Mutating a Minibinder Against a Caenorhabditis DUF4440 Protein

A lysine, reaching out from a loop beside a strand, was the landmark of the site we will be looking at. The target was a DUF4440 domain-containing protein from Caenorhabditis, and its partner was a helical minibinder of 79 residues. Every structure and every change in binding was computed, with nothing measured at the bench.

The target sequence was: MSLSNEQAESILAPLMKQYLEALNTSDWKAVENFYHVNAVMIEKGKSCMFGNQAIVDSFKGMGAEFGKYEVQISNSRYEGVGDFVNIHTDFSFVTEKQGVLSGKFVQIWQNEGGKYAILHDQFEL

The starting binder was: RSSRGLELAAKLPEMDFVEVAKALMRLLREAGMSQDDIVAAVSAAYKEGKRRGEEEGLSDLEVKELMLDAVEDAVDDFQ

The two are predicted to dock like this:
């Protein structure tokens, strides 16, 4: 059953806010729980991480390169069908060591048993 | 310098570069700039401030002050 973009946004935008708050406060247990255990995160053309623990380790590794950092999103658009709701968005890393880096990401969130988790995460800078 | 700019300048010694960047982004947002233009302006201010800091031997505080000056110029130009 397809969702309107407004319906997809009403589902995913609050989750994005919670997810970004967890990421931006280094609440790694919460971040891990937003990802499906079999999730994939891809830095386009560069790397692929498999599993929610590996994904959290990658975010921790970015902290070593960036120093303190915060992720912000803008120009987000949402879509969905069935058990899947997706976001396509511009984003920025606001960083201590490298200034502001901007790019795009897409995330695919899957509803399993009433819980949405990130199954696919792909970004580029 | 605006009253917002004066208030921020007084806080710069206590702020790290992420806090400074976020405060500068807020100034530009309050001036009505788009998010894309805000990101570009703050990125440019950081890069130029760091470049001058390396060439002139500036302290972190002096670099933050250059970033604030650059962003305030951008606000003035936008308005």
């Amino acid at each position: 059953m397809s969702l309107s973009n407004e319906q997809a946004e009403s589902i995913l935008a609050p989750l994005m806010k919670q997810y970004l708050e967890a990421l931006n406060t280094s609440d790694w247990k919460a971040v891990e729980n937003f990802y499906h255990v079999n999730a994939v995160m891809i830095e386009k053309g560069k790397s692929c991480m498999f599993g929610n623990q590996a994904i959290v380790d990658s975010f921790k590794g970015m902290g070593a390169e960036f120093g303190k950092y915060e992720v912000q999103i803008s120009n987000s658009r949402y879509e969905g069908v069935g058990d899947f709701v997706n976001i396509h968005t511009d984003f920025s890393f606001v960083t201590e060591k490298q200034g502001v880096l901007s790019g795009k990401f897409v995330q695919i969130w899957q509803n399993e048993g009433g819980k949405y988790a990130i199954l696919h995460d792909q970004f580029e800078l | 310098r605006s009253s917002r700019g004066l208030e921020l300048a007084a806080k710069l010694p206590e702020m790290d570069f992420v806090e400074v960047a976020k405060a500068l982004m807020r100034l530009l947002r309050e001036a009505g700039m788009s998010q894309d233009d805000i990101v570009a302006a703050v990125s440019a201010a950081y890069k130029e401030g760091k470049r001058r800091g390396e060439e002139e031997g500036l302290s972190d505080l002096e670099v933050k002050e250059l970033m604030l000056d650059a962003v305030e110029d951008a606000v003035d130009d936008f308005q």

Each step mutated the parent, meaning the best design so far, and only an improvement replaced it.

We begin on the binder's second helix, with Phe17Glu + Val18Ser + Lys22Arg. Phe17 lay against the target's Glu96, Val18 nestled among its Lys68, Val94, Thr95 and Glu96, and Lys22 formed a salt bridge with its Glu70. Against the target, this variant was predicted to perform far worse than the parent. It had no reliable bound arrangement. Making two hydrophobic contacts polar may have been the cause, though the mutations were not separated.

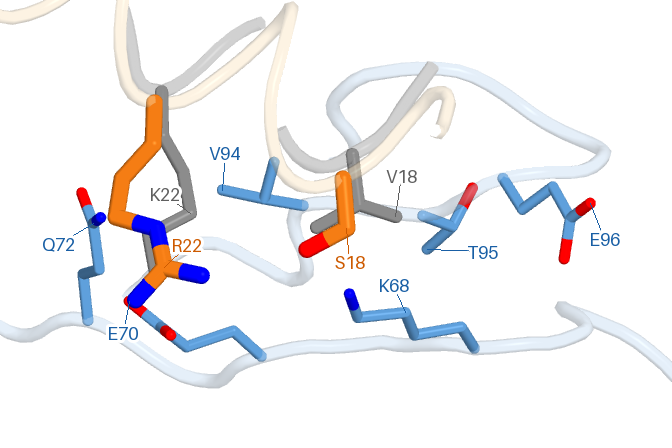
Val18Ser + Lys22Arg overlaid on the parent's pose, with old side chains gray, new ones orange, and target residues, including Lys68, Glu70 and Val94, blue. Dashes in these pictures mark polar contacts in a single prediction; only those that persist from model to model count as bonds in the text.

Next came Gln35Met, on the third helix, where the glutamine rested against the target's Ser74. The computed consequence was that binding worsened sharply. The binder could not be placed with confidence. Methionine has a similar length but lacks the amide, so polarity may have mattered beside that serine.

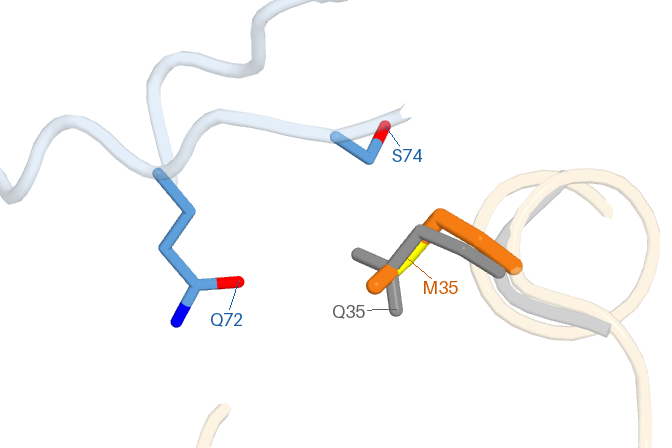
Gln35Met overlaid on the parent's pose, near target Gln72 and Ser74.

Lys22Thr replaced the lysine that lay along the target's Glu70 and paired with its charge. What it did, basically, was slash predicted binding. No dependable complex emerged, probably because a short, neutral threonine could supply neither the reach nor the charge for that salt bridge.

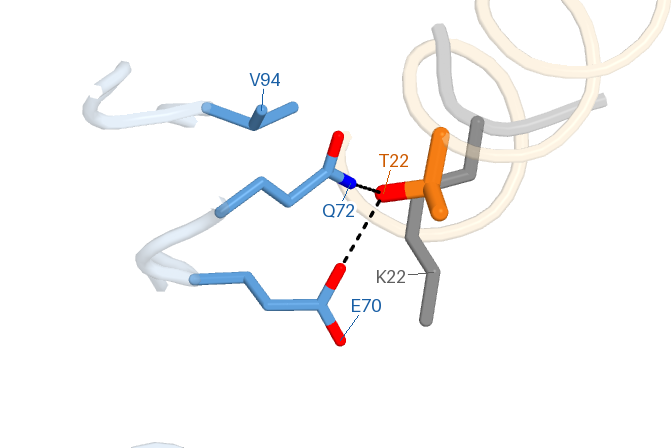
Lys22Thr with target Glu70, Gln72 and Val94.

Glu19Asp shortened an acidic side chain on the second helix that only grazed the target's Lys68. In the prediction, this variant performed about on par with the parent and was not kept. Asp19 did form a salt bridge with Lys68. Perhaps that added little because the binder's Asp16 already paired with the same lysine.

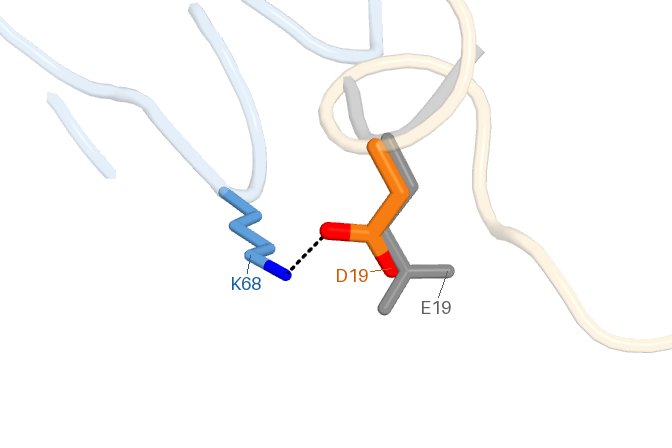
Glu19Asp beside target Lys68.

Then came Val18Tyr + Glu19Leu + Tyr46Asn. Val18 sat between the target's Lys68 and its stretch from Val94 to Glu96, and Glu19 brushed that lysine. Tyr46, on the third helix, hydrogen-bonded to the target backbone at Glu96 and Lys97 and leaned on Gln98 and Gly99. The consequence was a steep fall in predicted binding, with no convincing placement. Tyrosine may have crowded position 18, or asparagine may have fallen short of the loop.

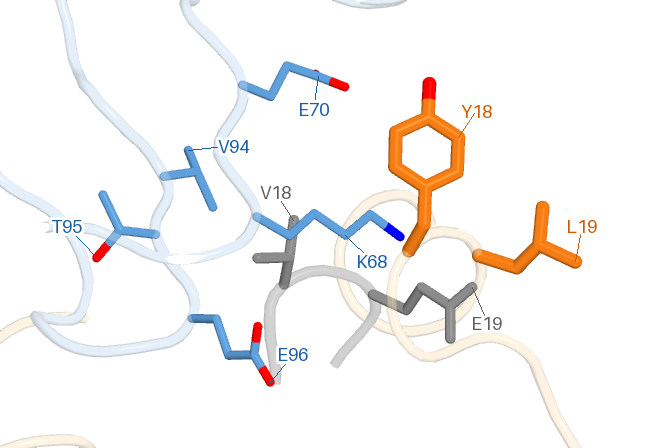
Val18Tyr + Glu19Leu overlaid on the parent's pose, near target Lys68, Val94 and Glu96.

Val39Ala trimmed a third-helix residue in light contact with the target's Ser92, Val100 and Ser102. What this did was greatly reduce modelled binding, leaving the binder's position uncertain. Such faint contacts hardly explained the loss, although the valine might have filled space at the interface or supported the binder's own fold.

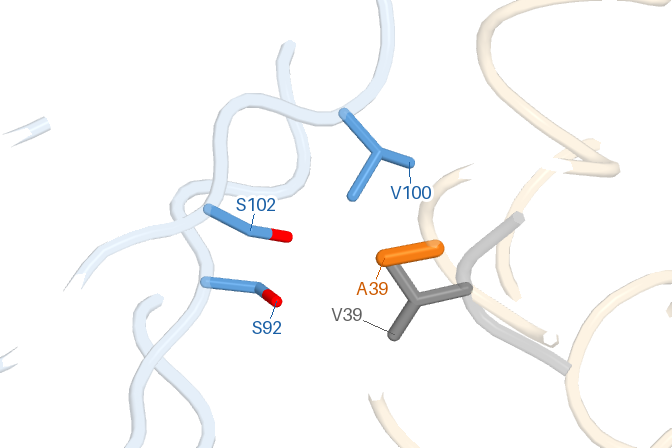
Val39Ala with target Ser92, Val100 and Ser102.

Phe17Arg + Gln35Met + Val42Ala changed residues that met the target's Glu96, Ser74 and, only faintly, Val100, respectively. This variant was predicted to perform far worse than the parent, and its contacts could not be read reliably. Gln35Met had been damaging alone, so the step said little about the other two mutations.

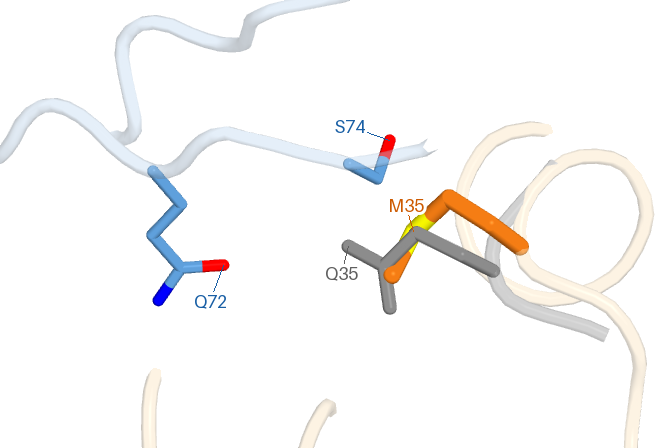
Gln35Met from the triple mutant, overlaid on the parent's pose near target Gln72 and Ser74.

In Phe17Tyr + Asp36Asn + Ser43Thr, the old phenylalanine touched the target's Glu96, the aspartate sat near the like charge of its Asp90, and the serine skimmed its Val100. As for the computed consequences, binding worsened greatly, and no trustworthy complex remained. Removing a repulsion sounded helpful, and each swap was conservative, so the contacts offered no clear explanation.

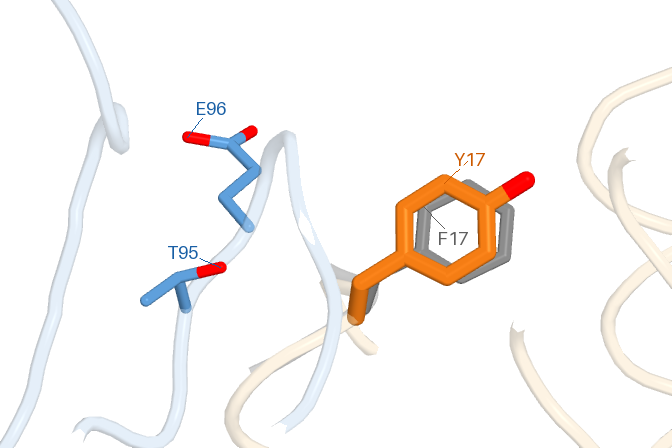
Phe17Tyr beside target Thr95 and Glu96.

Val18Gly removed the side chain tucked against the target's Lys68, Val94, Thr95 and Glu96. What it did, basically, was cut predicted binding severely. The binder had no well-defined seat. Glycine probably gave up that packing and may also have loosened the helix.

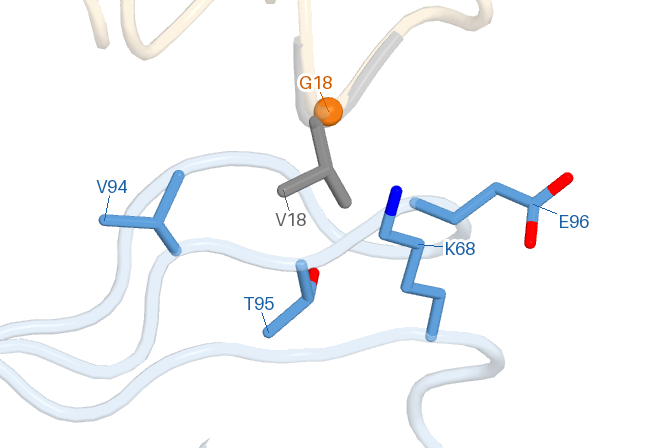
Val18Gly overlaid on the parent's pose, among target Lys68, Val94, Thr95 and Glu96.

The next step was Ser2Arg + Ser43Asp + Ala44Glu. Ser43 lightly touched the target's Val100, while its helix neighbour Ala44 and the loop residue Ser2 had no lasting target contact. Against the target, this variant was predicted to perform better, and it became the parent. Asp43 packed against Val100 and hydrogen-bonded to its backbone, while Arg2 and Glu44 still found no steady partner. Elsewhere, the binder's Met25 settled onto the target's Val94 and Val100. That closer fit plausibly helped, but no single mutation could take the credit.

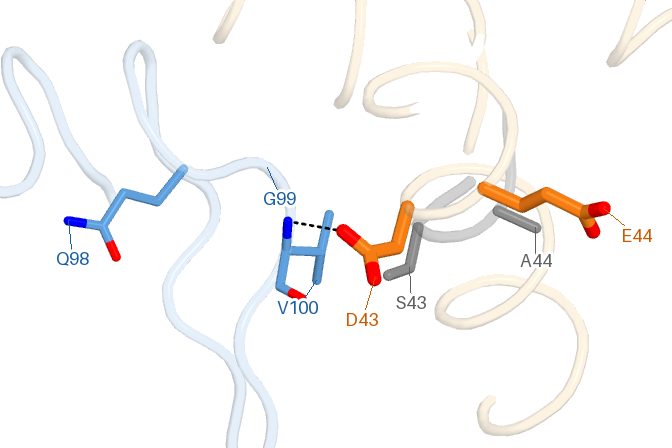
Ser43Asp + Ala44Glu with target Gln98, Gly99 and Val100.

On that parent came Ala21Gln + Lys22Arg + Asp43Ala. Ala21, on the second helix, scarcely reached the target's Val94, Lys22 paired with its Glu70, and Asp43 held the backbone of its Val100. The predicted consequence was that binding improved, and all three mutations were carried forward.

Gln21 now lay against the target's Val94 and Gly99 and hydrogen-bonded to the backbone of Thr95. Arg22 kept the salt bridge without the lysine's packing, and Ala43 lost the hydrogen bond, only brushing Val100. The binder's Val18 gained contact with target Glu70, and its Val42 took over from Val39 against target Val100. The glutamine's contacts may have outweighed the losses, though it was not tested alone.

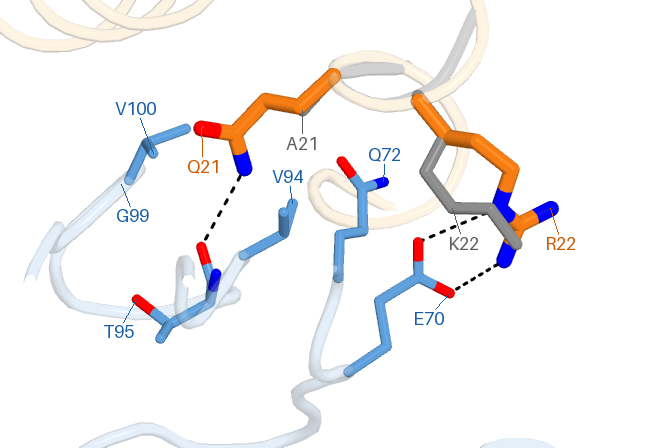
Ala21Gln + Lys22Arg with target Glu70, Val94, Thr95 and Gly99.

Asp16Lys + Gln21Met + Ala43Thr altered the loop aspartate paired with the target's Lys68, the glutamine bonded to its Thr95, and the alanine near its Val100. What these did together was reduce predicted binding drastically, with no credible docking. A lysine facing Lys68 would be expected to repel it, and methionine could not replace the amide's hydrogen bond, so either may have contributed.

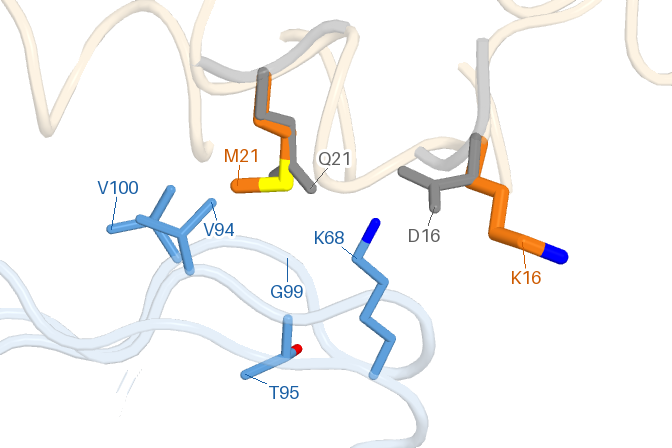
Asp16Lys + Gln21Met overlaid on the parent's pose, near target Lys68, Val94 and Thr95.

Gln35Met was then tried in the current parent, where the glutamine still met the target's Ser74. The variant performed far worse in the prediction and again lacked a reliable placement. The gains elsewhere had apparently not made this glutamine dispensable.

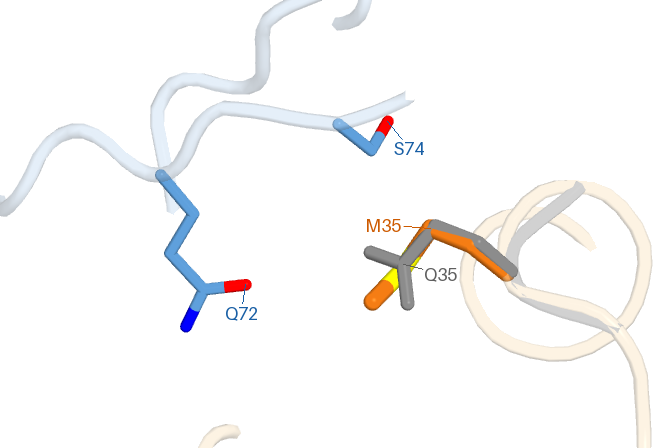
Gln35Met overlaid on the current parent's pose, beside target Gln72 and Ser74.

Gln35His put a polar ring in place of that same glutamine at the target's Ser74. The modelled consequence was much weaker binding. His35 touched both Ser74 and Asp90 of the target, but the binder shifted, and its Met25 came away from target Val94 and Val100. Polarity alone therefore seemed insufficient, and glutamine's shape probably mattered too. Notice that a contact gained locally came with packing lost farther away.

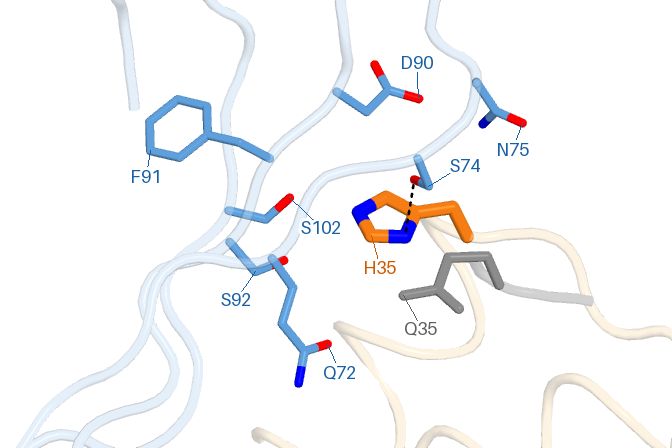
Gln35His with target Gln72, Ser74, Asp90 and Ser92.

Arg2Ser restored the original residue in the binder's opening loop, where arginine had made no persistent target contact. What it did, basically, was boost predicted binding, and this variant became the parent. Ser2 made no steady contact either, so the interface did not explain the gain. It did suggest that Ser2Arg had been a passenger in the earlier improvement.

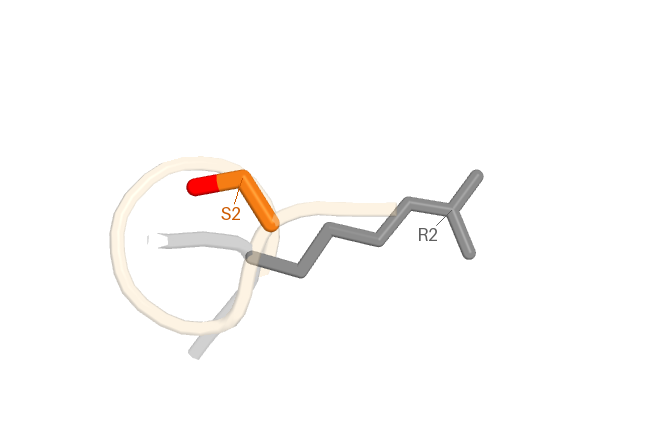
Arg2Ser, with no target residue near enough to be drawn.

Glu19Lys + Gln21Ala + Tyr46Phe changed the glutamate skirting the target's Lys68, the glutamine bonded to its Thr95, and the tyrosine lying along its loop from Glu96 to Gly99. This variant was predicted to perform far worse than the parent, and its bound position was unresolved. It removed side-chain groups that had bonded to the target backbone and put a positive charge near Lys68, any of which could have hurt.

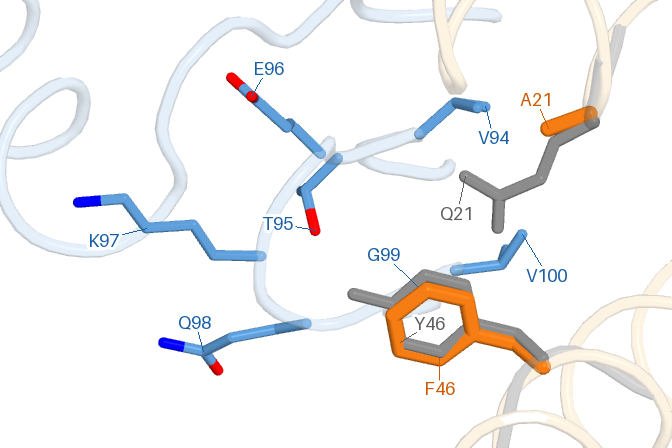
Gln21Ala + Tyr46Phe overlaid on the parent's pose, along target Val94 to Val100.

Tyr46Arg changed only the tyrosine, which covered that target loop and hydrogen-bonded to the backbone of Glu96 and Lys97. The consequence for computed binding was a large drop. Arg46 kept the bond to Glu96 and contact with Gly99, but lost the bond to Lys97 and the remaining packing. A flexible, charged chain was presumably a poor substitute for a broad ring with a well-placed hydroxyl.

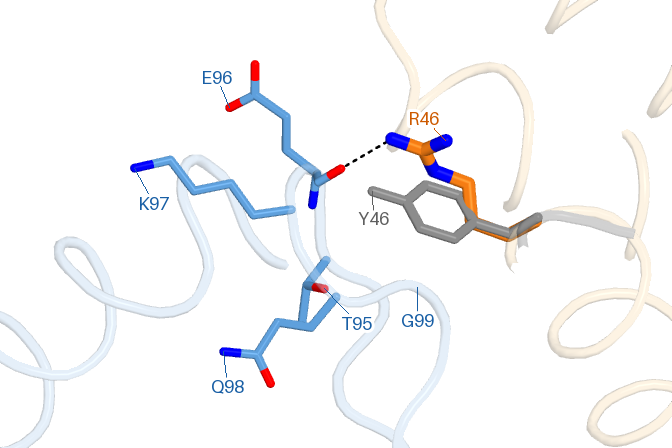
Tyr46Arg with target Glu96, Lys97, Gln98 and Gly99.

The best design overall was thus the one produced by Arg2Ser. It differed from the start by Ala21Gln + Lys22Arg + Ser43Ala + Ala44Glu, and it was predicted to bind far better, with a confidently modelled interface.

Its sequence was: RSSRGLELAAKLPEMDFVEVQRALMRLLREAGMSQDDIVAAVAEAYKEGKRRGEEEGLSDLEVKELMLDAVEDAVDDFQ

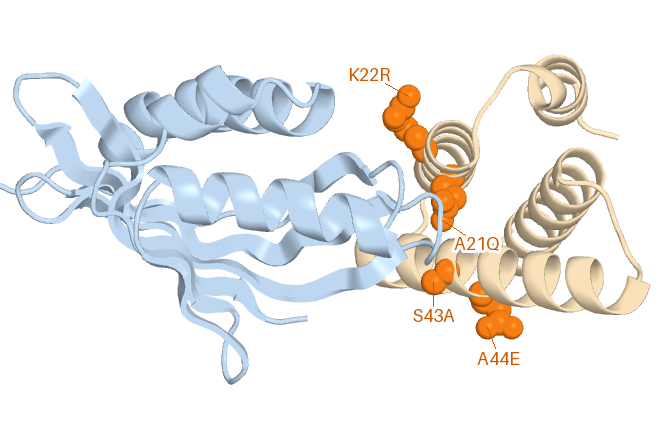
The whole final complex, with the target pale blue, the binder pale orange, and side chains that differ from the start as orange spheres.

So what did this target want from a binder? Around the second helix, the predictions favored complementary charges: Asp16 facing the target's Lys68, and a long positive side chain, lysine or arginine, at position 22 facing its Glu70. They favored a compact hydrophobic Val18, with Met25 covering the target's Val94 and Val100. They also favored side chains that reached the target's backbone, namely Tyr46 at Glu96 and Lys97 and, on evidence from combined mutations only, Gln21 at Thr95. Glutamine was preferred at binder position 35, beside target Ser74, and valine at 39, despite its light contacts.

The predictions argued against glycine at binder position 18, threonine at 22, methionine or histidine at 35, alanine at 39 and arginine at 46. Less directly, they discouraged replacing the binder's Phe17, putting threonine at 43, or bringing positive charge near the target's Lys68. Overall, they favored adding contacts along the target's stretch from Val94 to Val100 while preserving the existing charge pairs and hydrophobic packing.